The target is human Alsin (ALS2): GYIASLHELATTERRFYSKLSDIKSQILRPLLSLENLGTTTTVQLLQEVASRFSKLCYLIGQHGASLSSFLHGVKEARSLVILKHSSLFLDSYTEYCTSITNFLVMGGFQLLAKPAIDFLNKNQELLQDLSEVNDENTQLMEILNTLFFLPIRRLHNYAKVLLKLATCFEVASPEYQKLQDSSSCYECLALHLGRK

The starting nanobody, numbered sequentially along its chain, is: QVQLVETGGGLVQPGGSLRLSCTASGFTFTYYAMNWVRQAPGKGLEWLSGITPTGLNTQYADSVKGRFTISRDNAKNTLYLQMNSLQPDDTAVYFCAKGGRYFDYGVSPDAFDIWGQGTQVTVSS

Predicted complex (target, then binder):
Amino acid sequence: GYIASLHELATTERRFYSKLSDIKSQILRPLLSLENLGTTTTVQLLQEVASRFSKLCYLIGQHGASLSSFLHGVKEARSLVILKHSSLFLDSYTEYCTSITNFLVMGGFQLLAKPAIDFLNKNQELLQDLSEVNDENTQLMEILNTLFFLPIRRLHNYAKVLLKLATCFEVASPEYQKLQDSSSCYECLALHLGRK
Amino acid sequence: QVQLVETGGGLVQPGGSLRLSCTASGFTFTYYAMNWVRQAPGKGLEWLSGITPTGLNTQYADSVKGRFTISRDNAKNTLYLQMNSLQPDDTAVYFCAKGGRYFDYGVSPDAFDIWGQGTQVTVSS
């Protein structure tokens, strides 16, 4: 039922938060700590990506914590970030997608200096594991694209979970309509950001 | 050597304004996110605001949002904090602190490696 679906959302959100945290700590922070990373423009674009990635990671962590508090009987569903503060959450996704798109359009990871490329190559097994790419022959640049678009792909998962939650209410109910509308919002955004 | 020096503190009446400056030397200022932190008498460190290396993205603690504005002038290696509508609760030593190569949300002030000596701000009638 409803509570079981919320447990699923909380579990997957905690897992997703952990994955983004690992990407930040094991890839972004060490990469950006390198002294010779690339041209000024390339470095600045990557810094904006990393900053917005960190903001998304933070917001997802807060959402996971809010769901856990609700499930421990602290509050009703009104504490769900997805339902109450969706504009802030969705704005962060849009900002992140804009930053990664700007970085990639300007050449992306291919324009990084040799020390940065060497770091990424040395960590290719970790990158593949974090991105969940199954094909061992996948090229580094494809692995990186998959990895940094994981947050946008998560929007589809939110849309699916929201529809699942909606099935716990009668179709005519206000709760059903709110959840269905929210699911449509996430799905439309995911499709829009994915085309960039 | 690596150094951050805060200036612009002082005594101000409630409702007043101050502008703090933090001048950086000894490192490439434009590479790093920067932060403002304060410590009220007998209290712990409170992170107030952060700014990305380019200055295009800023973040504020809820306690100062709308009243304080962080900015940076990368040509002058200087970080600023414009403080408006000051109240007695804002009385503290104000520090600038060097962040990492990007703005890392949710990072504790304990993680910052380079700090200034601080400048005293006192808000009193």

All structures and outcomes here come from computation, not from experimental measurement.

What does F103Y+D104T do in the binder's CDR3 loop? The pair is predicted to be severely damaging. In the starting design, Asp104 forms salt bridges with the target's Lys24 and Arg29 and a hydrogen bond with its Ser54, while Phe103 bonds to target Ser51 through the backbone. The variant cannot be placed reliably on Alsin. Losing the negative charge is a plausible cause, though the two swaps are not tested apart.

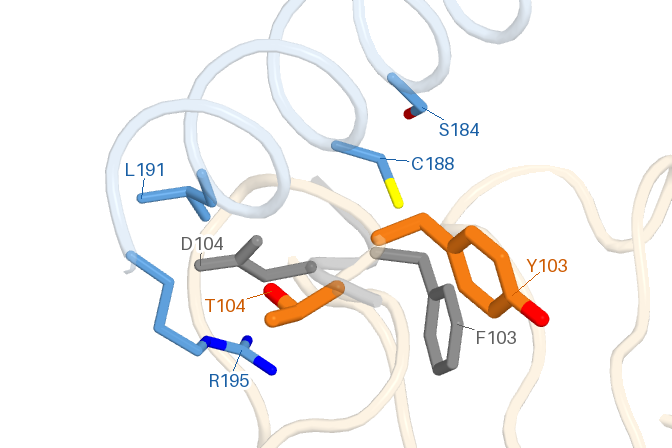
F103Y+D104T near target Ser184, Cys188, Leu191 and Arg195, with the old binder laid onto the new pose, old side chains in gray, new ones in orange and target residues in blue. Only one of the repeated predictions is pictured each time, with dashes for its possible hydrogen bonds; the discussion ignores those that don't recur across predictions.

How does T54A+Y105E compare with the start? It scores about the same and is not kept. In CDR2, Ala54 still touches target Gln44 but cannot hydrogen bond to Glu48 as threonine does. Binder Glu105 keeps the backbone bond to target Ser54 and the contact with Tyr58, while giving up packing against Ser54 and Lys55. A new backbone bond from binder Leu56 to target Arg52 may offset some of the losses.

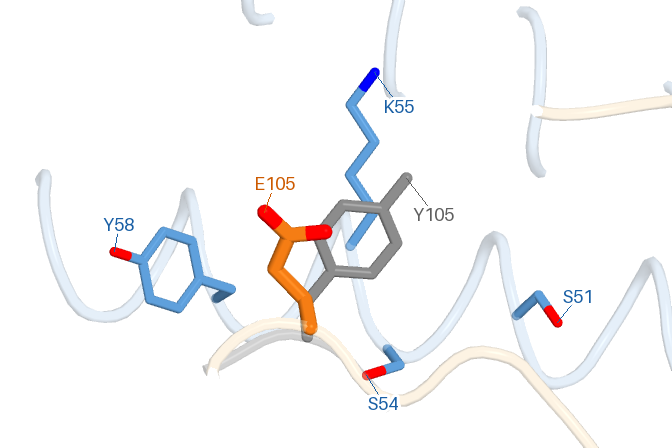
Y105E beside target Ser51, Ser54, Lys55 and Tyr58.

What about two serines in CDR2, T54S+N57S? This variant comes out ahead in the prediction and becomes the running best. The binder's Ser54 does what threonine did, resting against target Gln44 and bonding to Glu48. The visible difference is at binder position 57, where asparagine only grazes the target's Glu48 and Arg52 and serine hydrogen bonds to both. A short hydroxyl side chain can both donate and accept, which probably suits this oppositely charged pair.

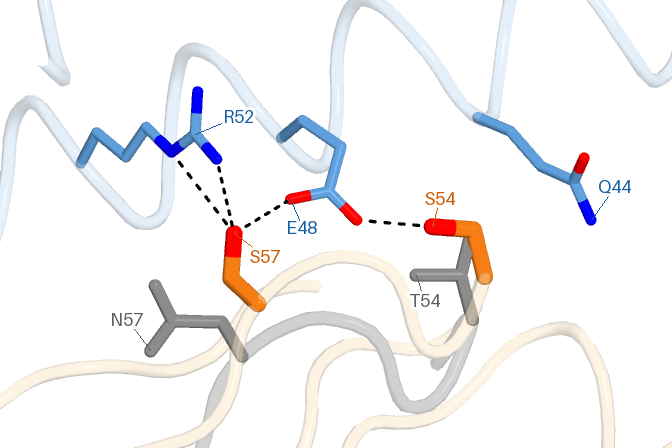
T54S+N57S with target Gln44, Glu48 and Arg52.

What happens when G106W puts a large ring into CDR3? The result is a poorer predicted binder, and the swap is dropped. Gly106 hardly reaches the target's Tyr58, whereas tryptophan lies against it, and binder Tyr102 picks up contacts with target Arg29 and Ser54. These gains do not explain the decline.

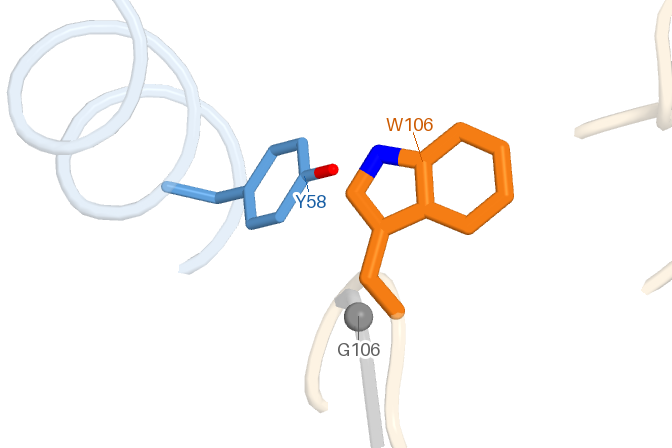
G106W next to target Tyr58.

How does the running best respond to S54T+D104N? The pair is predicted to destabilize the complex greatly, leaving no dependable binding pose. Asparagine is close to aspartate in shape, but it cannot form the salt bridge that binder Asp104 makes with target Lys24. Since the starting design already accommodates threonine at position 54, suspicion falls on the lost charge. Neither swap is carried forward.

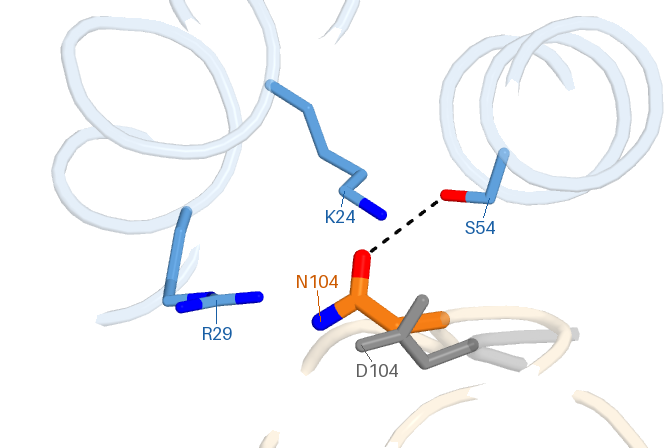
D104N with target Lys24, Arg29 and Ser54.

What comes of exchanging one ring for another with Y102H? The variant scores far below the running best. Tyr102, in the binder's CDR3, sits against the target's Arg29, Leu32 and Ala50, and with histidine there the prediction finds no convincing arrangement. A smaller, more polar ring may cover this largely nonpolar patch poorly.

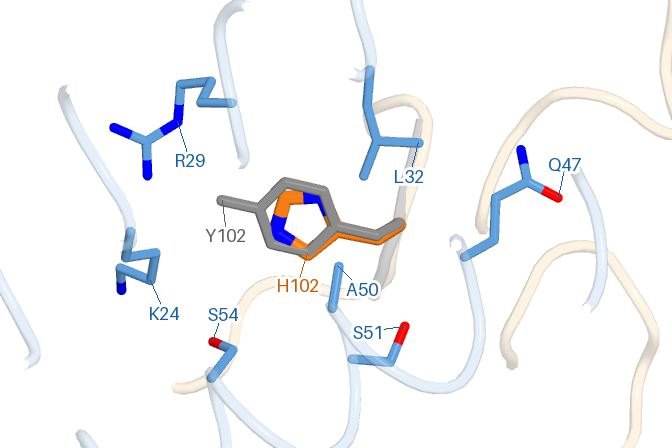
Y102H among target Lys24, Arg29, Leu32, Gln47, Ala50, Ser51 and Ser54.

And a positive charge in CDR2, through S57K? This is predicted to be highly damaging, so serine stays. Binder Ser57 bonds to both Glu48 and Arg52 on the target, while the lysine variant has no trustworthy pose. Lysine could in principle pair with the glutamate, but it is probably too long for the space and would bring its charge close to the arginine.

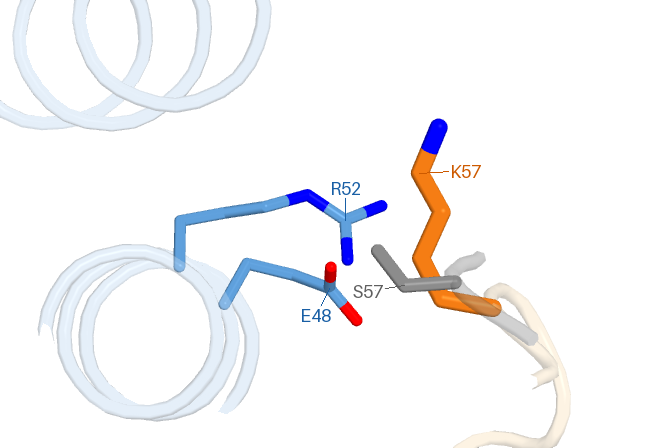
S57K beside target Glu48 and Arg52.

Where does G106F land? It scores slightly above the running best and takes its place. In contrast to glycine's faint touch on target Tyr58, phenylalanine settles against the target's Tyr17, Lys24, Cys57 and Tyr58. Tryptophan at this position packs against Tyr58 alone, which suggests that a single ring fits a recess that the larger double ring cannot enter as well.

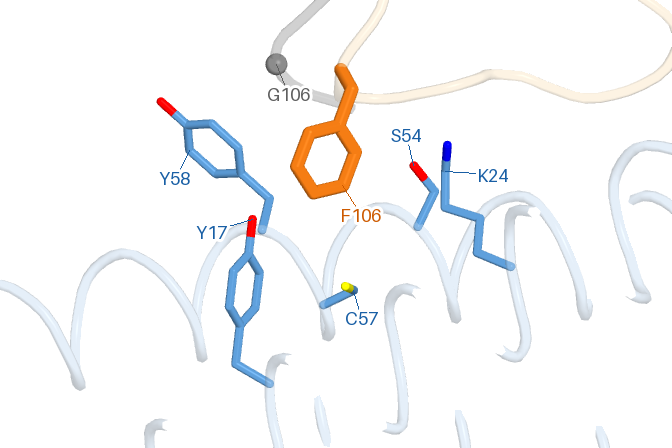
G106F with target Tyr17, Lys24, Ser54, Cys57 and Tyr58.

What is the effect of P53S+Y102E, which alters both CDR2 and CDR3? It falls far behind in the prediction and is set aside. In the running best, Pro53 leans on target Gln47, and Tyr102 on target Leu32 and Ala50. The variant's placement is too uncertain to read contacts from. A charged glutamate seems ill suited to that nonpolar surface, and removing proline may loosen CDR2, so either swap could contribute.

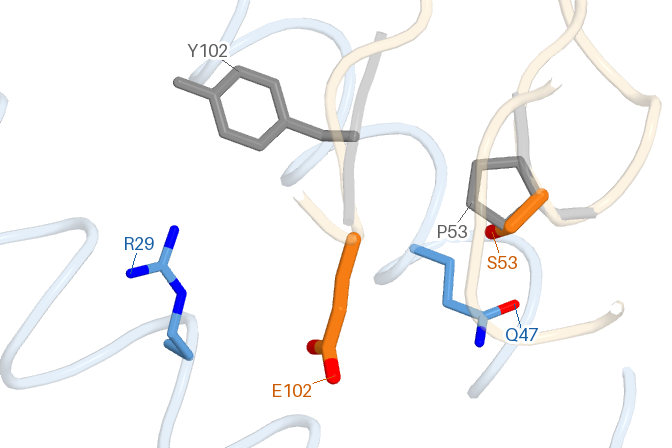
P53S+Y102E near target Arg29 and Gln47, with the old binder laid onto the new pose.

How does Q59E+Y105F fare? It is predicted to stabilize the complex substantially, and both swaps join the running best. Binder Gln59 has a hydrogen bond to target Lys55, whereas Glu59 forms salt bridges with both Arg52 and Lys55, despite the target's like-charged Glu95 nearby. Binder Phe105 preserves tyrosine's backbone bond to target Ser54 and its packing against Ser54, Lys55 and Tyr58, so the hydroxyl looks dispensable. The salt bridges are the likelier source of the gain, but this step does not isolate them.

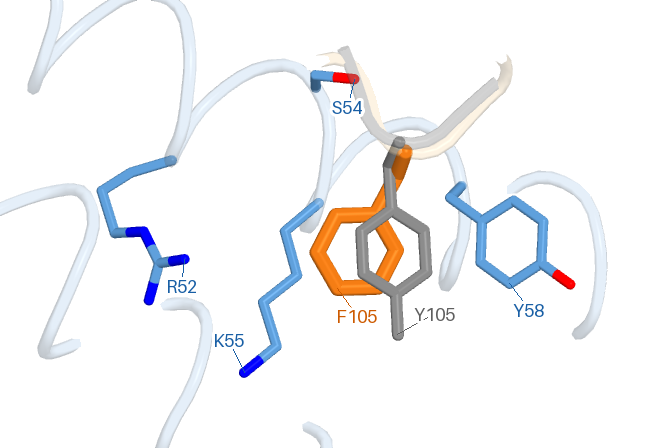
Y105F with target Arg52, Ser54, Lys55 and Tyr58.

Does V107N, further along CDR3, change anything? The swap is predicted to be tolerated, with no real gain, and is not adopted. The binder's Val107 has no consistent contact with Alsin, and asparagine merely brushes target Arg29, so little is lost or added.

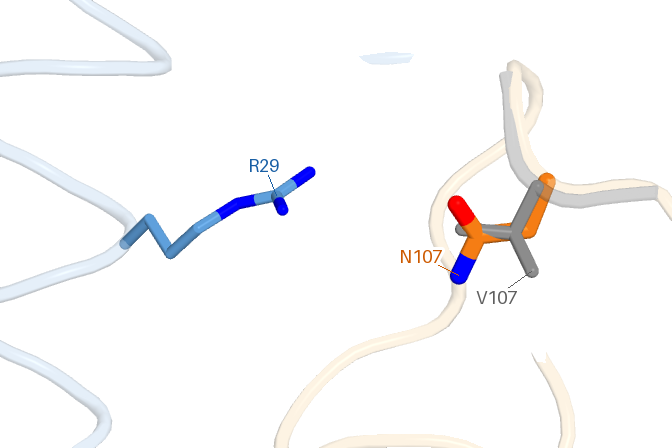
V107N near target Arg29.

What about a nonpolar residue at the same spot, V107I? It comes out roughly level with the running best, which keeps its valine. Isoleucine also makes only glancing contact with target Arg29, and its extra carbon apparently finds little to pack against.

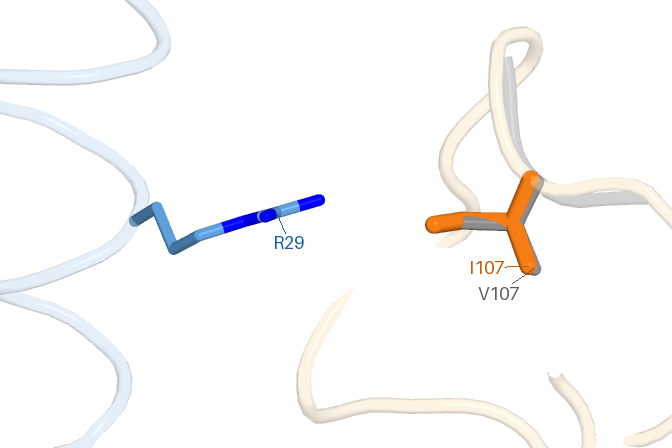
V107I near target Arg29.

And an acidic one, V107D? This swap is predicted to be slightly advantageous and is carried forward. Unlike valine, Asp107 engages target Arg29 in a salt bridge. Nearby, binder Phe103 gains a backbone bond to target Ser54 as binder Asp104 loses its bond to that serine, and binder Phe106 slips away from target Tyr17. Because the similarly shaped asparagine makes no difference, the benefit probably comes from the charge.

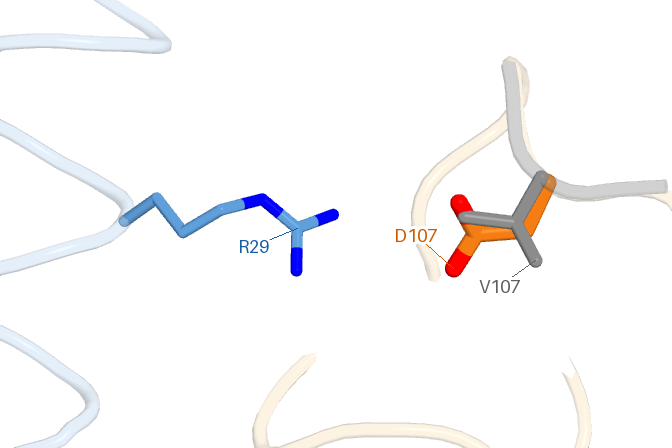
V107D near target Arg29.

What follows from T30H+F106I, in CDR1 and CDR3? The pair scores below the running best and is not kept. Binder His30 only skims the target's Thr40 and Gln47, where threonine has no lasting contact. Binder Ile106 holds on to target Tyr58 but loses phenylalanine's reach to Lys24 and Cys57. A branched side chain may fill this recess less well than a flat ring, although the histidine could share the responsibility.

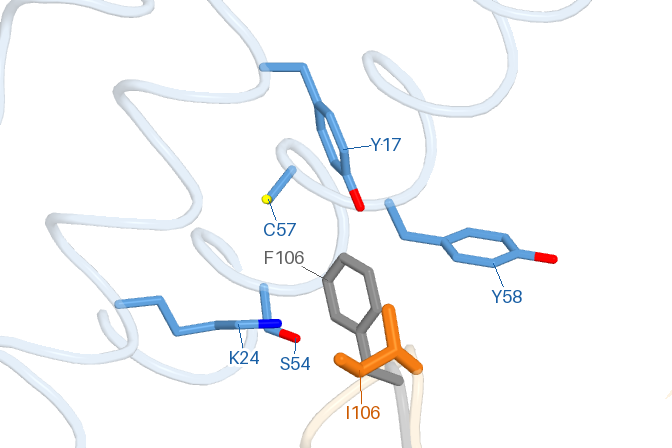
F106I with target Tyr17, Lys24, Ser54, Cys57 and Tyr58.

How does F105E do on its own? It is predicted to destabilize the complex, so phenylalanine remains. Glutamate has no stable contact with the target, forfeiting the backbone bond to Ser54 and the packing against Ser54, Lys55 and Tyr58. Binder Phe106 shifts toward the vacated surface and leaves target Lys24 and Cys57. Glutamate at 105 is tolerated in the earlier T54A+Y105E step, so its cost seems to depend on the surrounding binder residues.

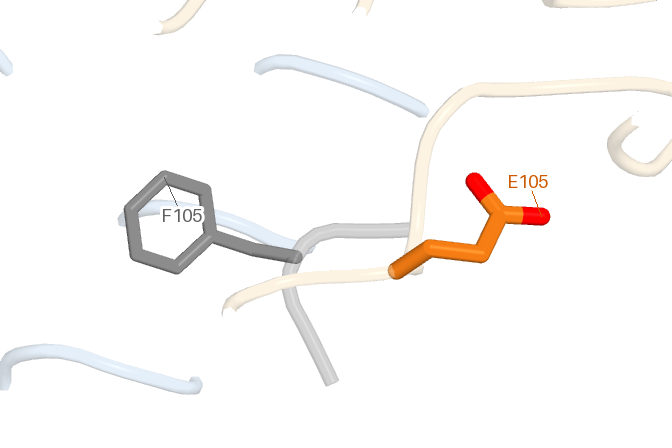
F105E, with the old binder laid onto the new pose and no target residue close enough to draw.

What if two CDR3 rings become aliphatic, as in Y102V+F105L? The variant comes out behind in the prediction, and the running best stands. Binder Val102 still meets target Leu32 and Ala50 but no longer reaches Arg29 or Gln47, and Leu105 loses its hold on Alsin. Binder Arg101 also gives up packing against target Leu32 and a bond to the Leu34 backbone. New backbone bonds from CDR1 and CDR2 apparently do not compensate, and the cost cannot be assigned to either swap alone.

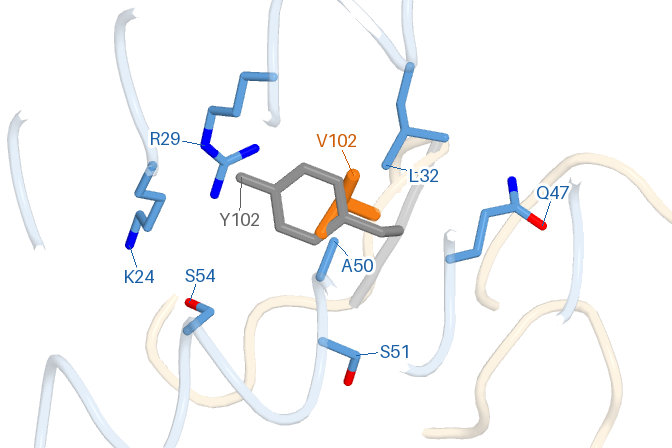
Y102V among target Lys24, Arg29, Leu32, Gln47, Ala50, Ser51 and Ser54.

The best design overall carries T54S+N57S+Q59E+Y105F+G106F+V107D and is a far better predicted binder than the start. Its sequence is: QVQLVETGGGLVQPGGSLRLSCTASGFTFTYYAMNWVRQAPGKGLEWLSGITPSGLSTEYADSVKGRFTISRDNAKNTLYLQMNSLQPDDTAVYFCAKGGRYFDFFDSPDAFDIWGQGTQVTVSS

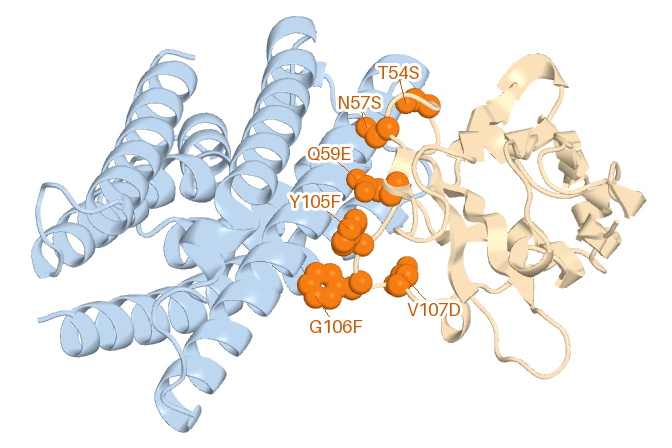
The whole final complex, with the target in pale blue, the binder in pale orange and the side chains that differ from the start as orange spheres.

On this mostly helical face of Alsin, the predictions favor a binder that meets the basic residues with acidic ones. The binder's Asp104 pairs with target Lys24 and Arg29, its Asp107 with Arg29, and its Glu59 with Arg52 and Lys55. In CDR2 they also favor small hydroxyl side chains, with serines at 54 and 57 bonding to target Glu48 and the latter to Arg52 as well.

Between these charges, the preferred CDR3 residues are aromatic: tyrosine at 102 over target Leu32 and Ala50, phenylalanine at 105 against target Lys55 and Tyr58, and phenylalanine at 106 against target Lys24, Cys57 and Tyr58. Hydrogen bonds involving the backbone support this packing, linking binder Tyr31 and Arg101 to target Gln47, Arg101 to target Leu32 and Leu34, and binder Phe103 to target Ser51 and Ser54.

The predictions argue most strongly against histidine at binder position 102, lysine at 57, and the combinations that neutralize Asp104 or put glutamate at 102. Smaller penalties accompany tryptophan at 106, glutamate at 105 in the best design, and the variants that trade these CDR3 rings for aliphatic side chains. What they favor is a charge placed opposite its partner and a ring sized to the surface it covers.